# Side-chain replacements in a minibinder for a lipoate–protein ligase family protein

The target was a lipoate–protein ligase family protein from an Armatimonadota bacterium.

Target sequence: MEWRVIKYAEYDAAFNMAIDEAILENCMCGGCAPTIRFYGWKQPSITIGRLQRDYKAPYGWSGSIVRRPTGGRAVYHGSDLTFSVVVEAELLGSPIAESYRIVGEAAAEALRSLGVPAEFIRRRTPSASMRGIDDCFKLSTEYELEAGGIKVLGSAQMRRAGYVLQQNSLAPAAGIDWPPKEKIADAITYALSKKIGADFRPANFLPNEMTRAEELVRIKYGCDEWNAHCINPENMTKAQVE

Starting binder sequence: MEKVIVAHRTKDVIELLRKTSGLKLKVKILPSPGGGINEALIVFAIKDPEVFKKLQKILNTKYEYLEYEVDD

All structures and binding effects described here were computed, not measured.

## 1. E67M

Binder E67, in strand 4, lay against target I96 and hydrogen-bonded to its backbone. Replacement with methionine was predicted to be advantageous and was carried forward. M67 lost the hydrogen bond but kept the packing, while binder E39 gained a hydrogen bond to target N235. A nonpolar side chain probably suited the neighboring isoleucine better than a charged one.

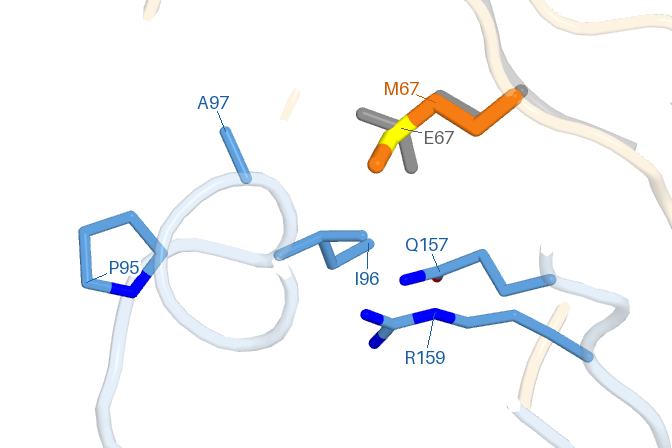
E67M near target I96 and R159, with the old side chain gray, the new one orange and target residues blue. Only one of the repeated predictions is pictured each time, with dashes for its possible hydrogen bonds; some don't hold up in repeat predictions, and the text doesn't count them.

## 2. E64Q

In strand 4, binder E64 formed salt bridges with target R50 and R160 and packed against M158 and R160. The glutamine candidate ranked far worse than the best design so far and was dropped. Q64 preserved the packing and hydrogen-bonded to target R160, but the salt bridges vanished. Because glutamine nearly matches glutamate in shape, the missing charge was the likely cause.

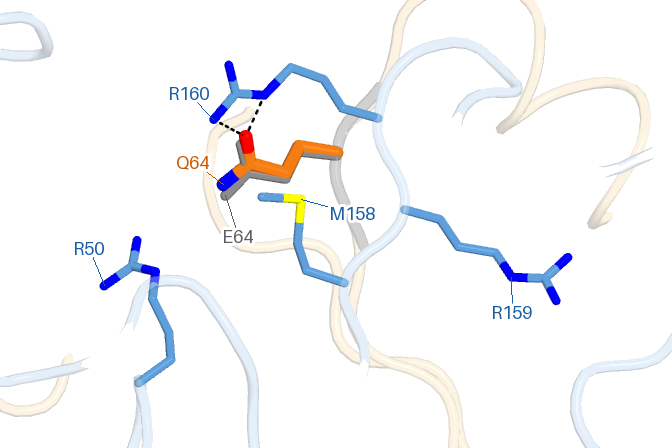
E64Q with target R50, M158 and R160.

## 3. N60L

Binder N60, in helix 2, rested on target G162, their backbones joined by a hydrogen bond. Leucine was predicted to be severely damaging and was not kept. L60 only grazed target A161 and G162, and the hydrogen bond was gone. Leucine offers the same backbone groups, so the side chain may have mattered by positioning them.

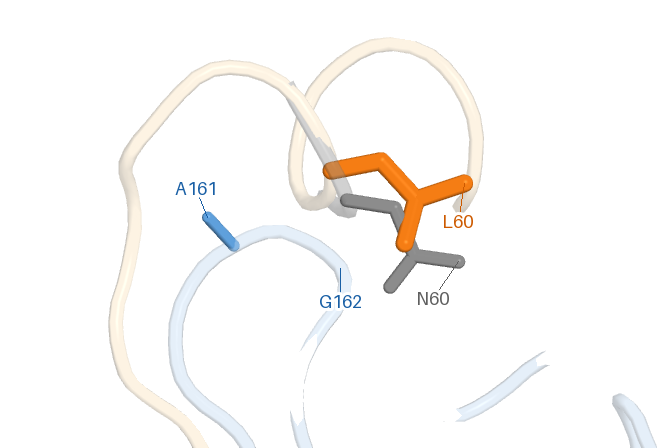
N60L beside target A161 and G162.

## 4. Y63E

The backbone of binder Y63, in strand 4, hydrogen-bonded to that of target A161. With glutamate here, the candidate ranked far worse and was discarded. The binder could not be placed reliably on the target, so its contacts offered no explanation. Possibly glutamate, a poorer strand former than tyrosine, unsettled this segment.

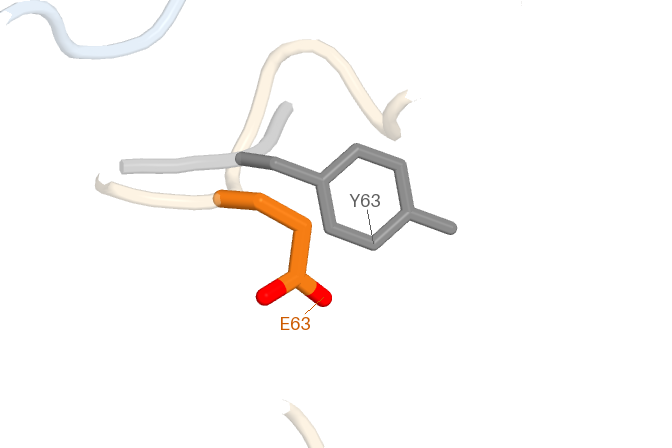
Y63E, with no target residue near enough to draw.

## 5. E39I

Binder E39, in strand 3, made a hydrogen bond to target N235. Isoleucine ranked worse, so glutamate stayed. I39 had no lasting contact with the target, plausibly because a hydrocarbon side chain cannot hydrogen-bond to such a polar partner.

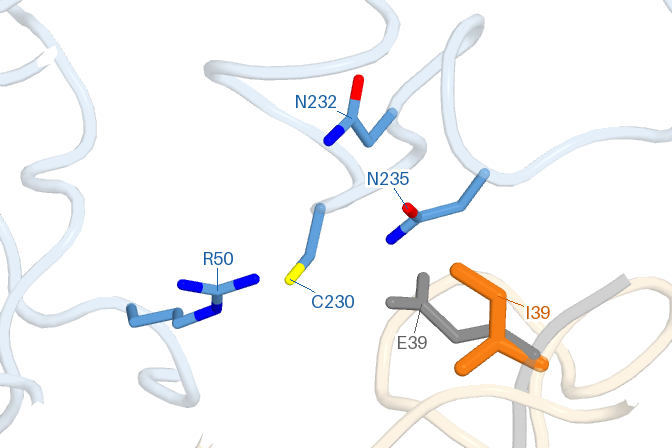
E39I with target R50, N232 and N235.

## 6. V4L

In strand 1, binder V4 sat against target L139. The leucine replacement was predicted to be damaging and was set aside. L4 found no consistent partner, and binder V6, H8 and N38 lost contacts with target L51, R50 and Q240, respectively. Leucine is longer than valine and less inclined to form strands, which may have shifted this part of the binder.

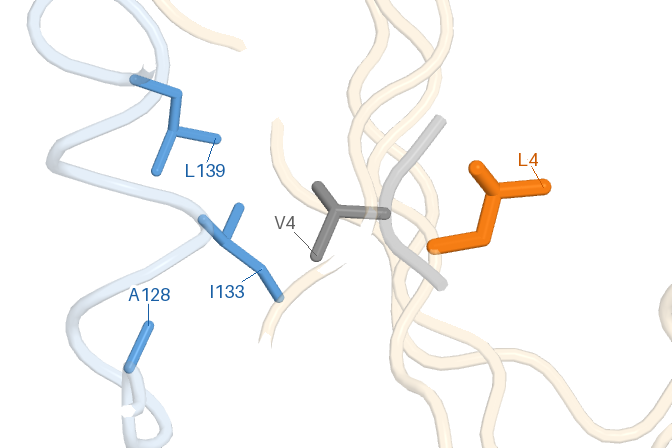
V4L near target I133 and L139.

## 7. E2M

Binder E2, early in strand 1, had no persistent target contact. The methionine candidate ranked better and became the best design so far. M2 merely brushed target I96, but the strand's contacts changed hands. Binder V4, V6 and H8 lost their packing, while K3, I5 and R9 met target M130, L51 and N235, respectively. The benefit may have come from removing the charge or from this rearrangement.

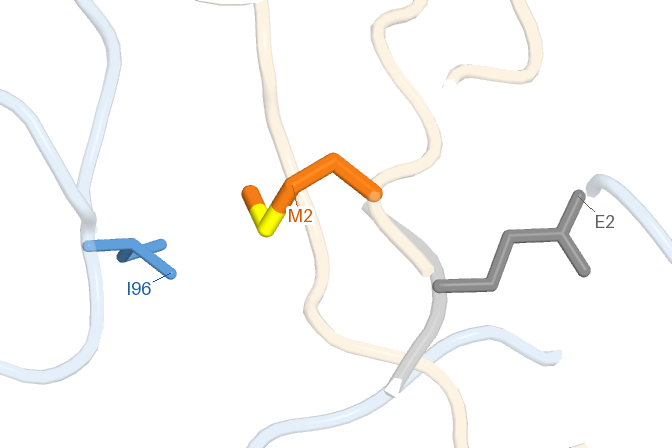
E2M near target I96, with the old binder overlaid on the new pose.

## 8. M2W

Binder M2, with its light touch on target I96, was next replaced by tryptophan. The change was predicted to be tolerated without gain, and methionine remained. W2 made no stable contact, and strand 1 partly reverted, with binder V4 and V6 back on target L139 and L51. Neither the methionine contact nor one strand arrangement therefore seemed essential, leaving removal of glutamate as the likelier source of the earlier gain.

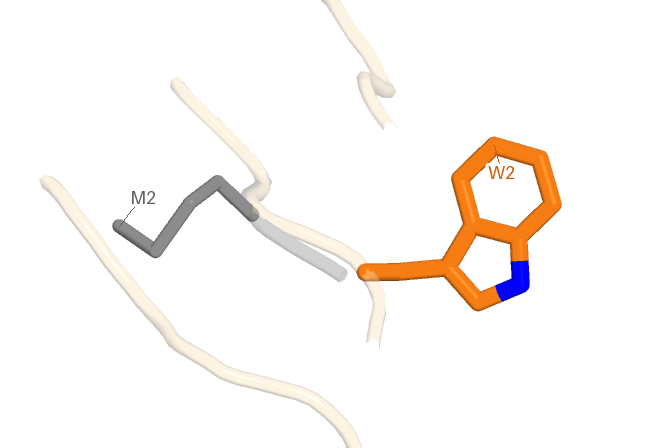
M2W, with the old binder overlaid on the new pose and no target residue close enough to show.

## 9. S32T

Binder S32, in a loop, hydrogen-bonded to the backbone of target C230. Threonine ranked worse and was not adopted. T32 only skimmed that cysteine, and binder D71 lost a salt bridge to target R124. Threonine also carries a hydroxyl, but its extra methyl group may have kept it from pointing the same way.

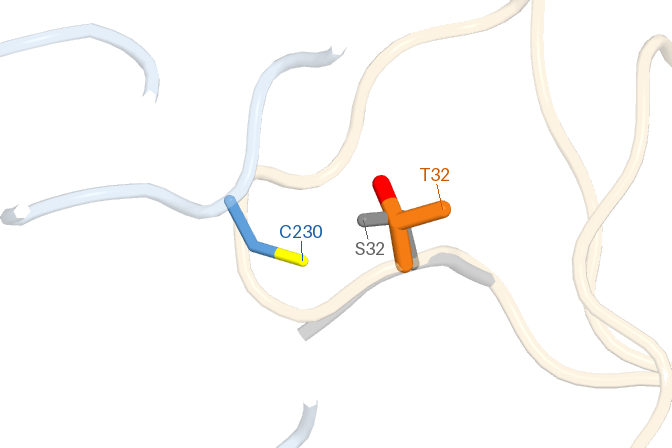
S32T beside target C230.

## 10. A7F and H8L

Two strand 1 residues changed together: binder A7, in marginal contact with target R50, and binder H8, in marginal contact with target N235. The pair was predicted to be advantageous, and both replacements were carried forward. F7 packed against target R50 and L51, whereas L8 had no regular partner. Binder D71 and D72 also gained contacts with target P126 and S127, respectively. The ring plausibly covered surface that alanine could not reach, but neither replacement was tried alone, so the credit could not be assigned.

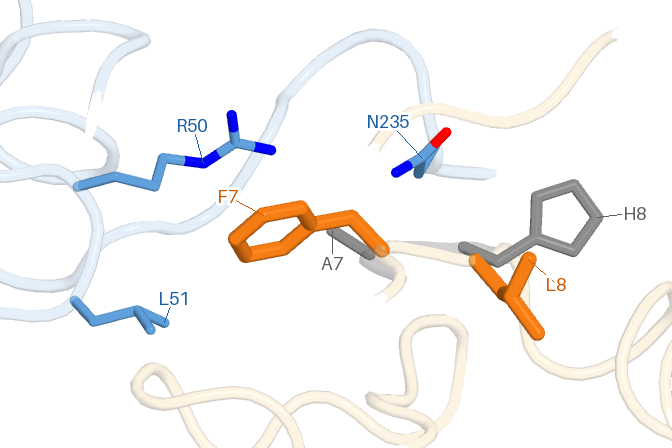
A7F and H8L with target R50, L51 and N235.

## 11. E69A

Binder E69, in strand 4, formed salt bridges with target R122 and R124, hydrogen-bonded to Y143 and packed against I96 and R124. The alanine candidate ranked about level with the best design so far and was not retained. A69 made only faint contact with target I96, E142 and Y143. New hydrogen bonds from binder K3 and K28 to the target backbone may have compensated. Salt bridges can also contribute little overall, since forming them strips water from the charges.

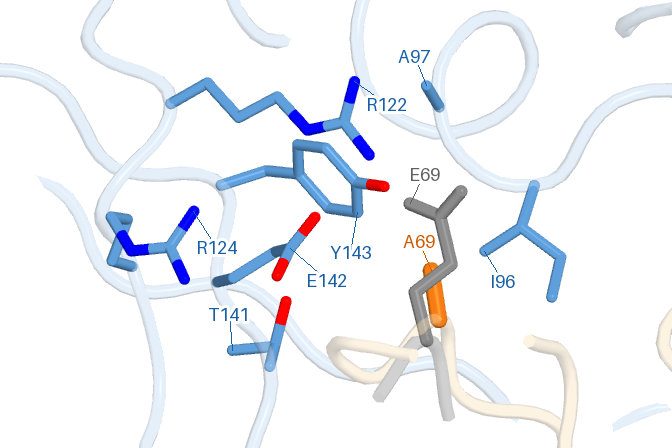
E69A with target I96, R122, R124 and Y143.

## 12. E69I

Binder E69, still paired with target R122 and R124, was then replaced by isoleucine. This was predicted to be highly damaging, and glutamate stayed. I69 held no steady contact, and binder M2, I5 and P33 lost packing on target I96, L51 and C230, respectively. Since alanine was tolerated, charge loss alone could not explain the result. The bulkier, branched side chain probably disturbed how the binder sat.

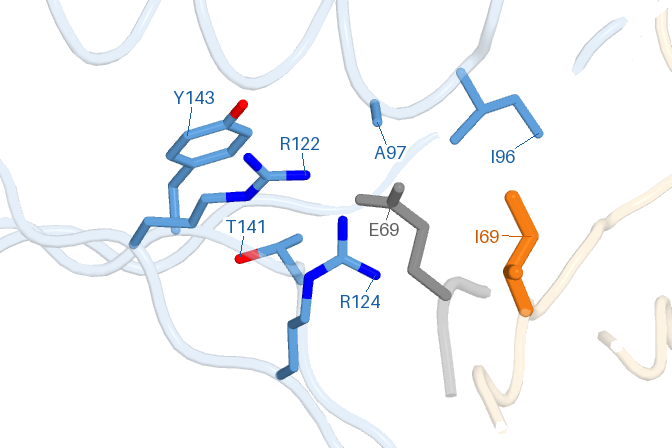
E69I with target I96, R122, R124 and Y143.

## 13. L66Y

Binder L66, in strand 4, nestled among target R50, L51, T70, G71 and M158. Tyrosine ranked worse, so leucine was kept. Y66 gained a hydrogen bond to the backbone of target P69 but lost target L51, and the backbone bond between binder G34 and target H229 disappeared. The larger, more polar side chain apparently fitted this site less well.

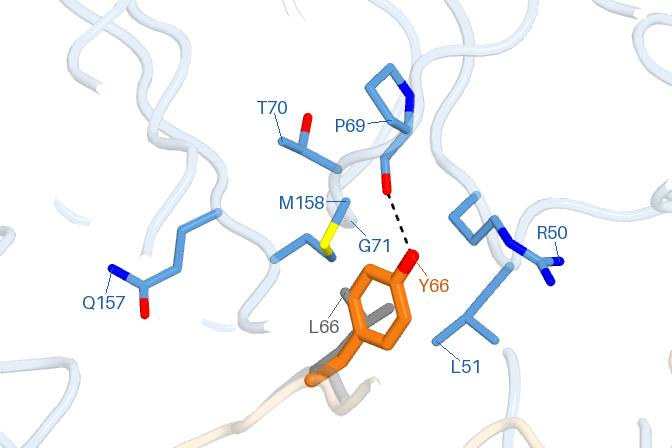
L66Y among target R50, L51, P69 and M158.

## 14. Q56R

In helix 2, binder Q56 touched target S94 and hydrogen-bonded to its backbone. Arginine left the ranking essentially unchanged and was not taken forward. R56 kept the packing without the hydrogen bond, suggesting that the bond contributed little.

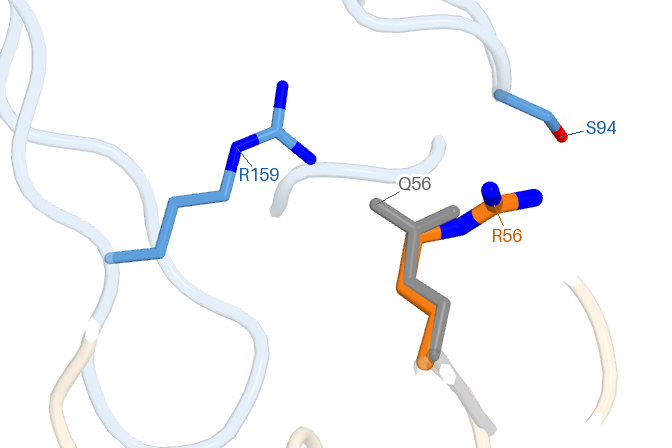
Q56R near target S94 and R159.

## 15. L30V

Binder L30, in strand 2, lay at the fringe of target D134, C136 and F137. Valine was predicted to be tolerated, though the best design so far stayed unchanged. V30 leaned on target I133 instead, probably an even exchange of peripheral contacts.

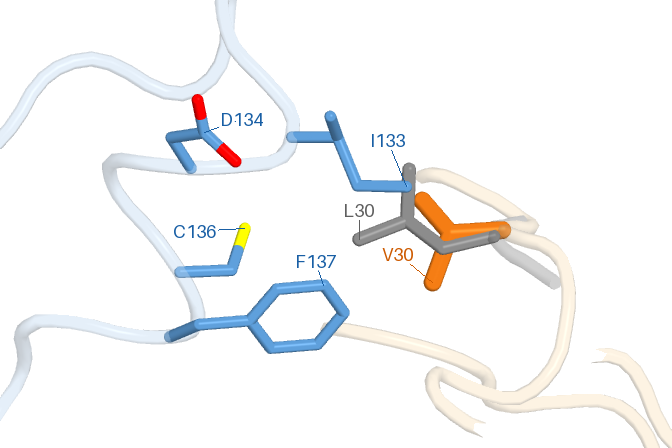
L30V with target I133, D134, C136 and F137.

## 16. Y68F

Binder Y68, in strand 4, packed against target L139, S140 and T141. The phenylalanine candidate ranked about the same, and tyrosine remained. F68 kept target L139 and S140 and traded T141 for L51, so the hydroxyl appeared dispensable.

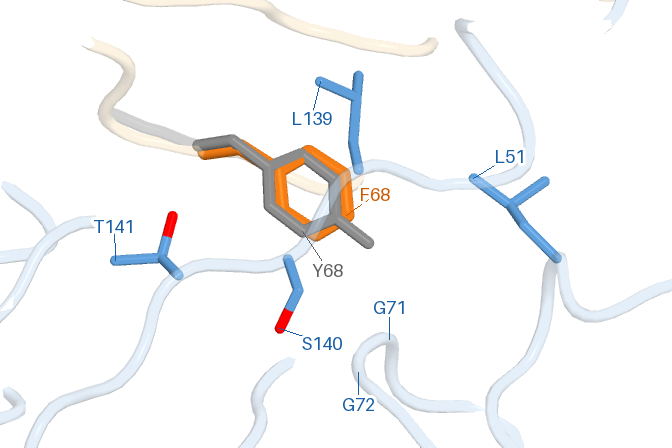
Y68F with target L51, L139, S140 and T141.

## The final design and what the predictions favored

Candidate 10, carrying E2M, A7F, H8L and E67M, was the best overall. It ranked far better than the start, and its interface was predicted with confidence.

Final binder sequence: MMKVIVFLRTKDVIELLRKTSGLKLKVKILPSPGGGINEALIVFAIKDPEVFKKLQKILNTKYEYLMYEVDD

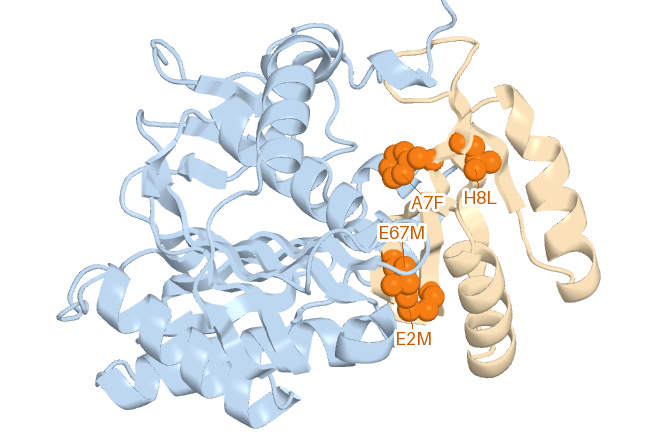
The final complex, with the target pale blue, the binder pale orange and side chains that differ from the start as orange spheres.

Binder strand 4 carried much of the modelled interface, with the backbones of Y63 and Y65 bonded to target A161 and R159. Along it, the predictions favored a negative charge at 64 for target R50 and R160, leucine at 66 near target L51 and M158, and methionine at 67 against target I96. Tyrosine and phenylalanine served equally at 68.

Elsewhere on the binder, they favored an uncharged residue at 2, the F7 and L8 pair, and the polar residues S32, E39 and N60. Binder positions 30 and 56 accepted the alternatives tried, and 69 accepted alanine.

The binder replacements to avoid most, by these predictions, were E64Q, N60L, Y63E and E69I, followed by V4L, S32T, E39I and L66Y. Overall, the predictions favored nonpolar side chains beside target I96 and L51, provided they fitted without disturbing the backbone hydrogen bonds or the charge pairing of binder E64.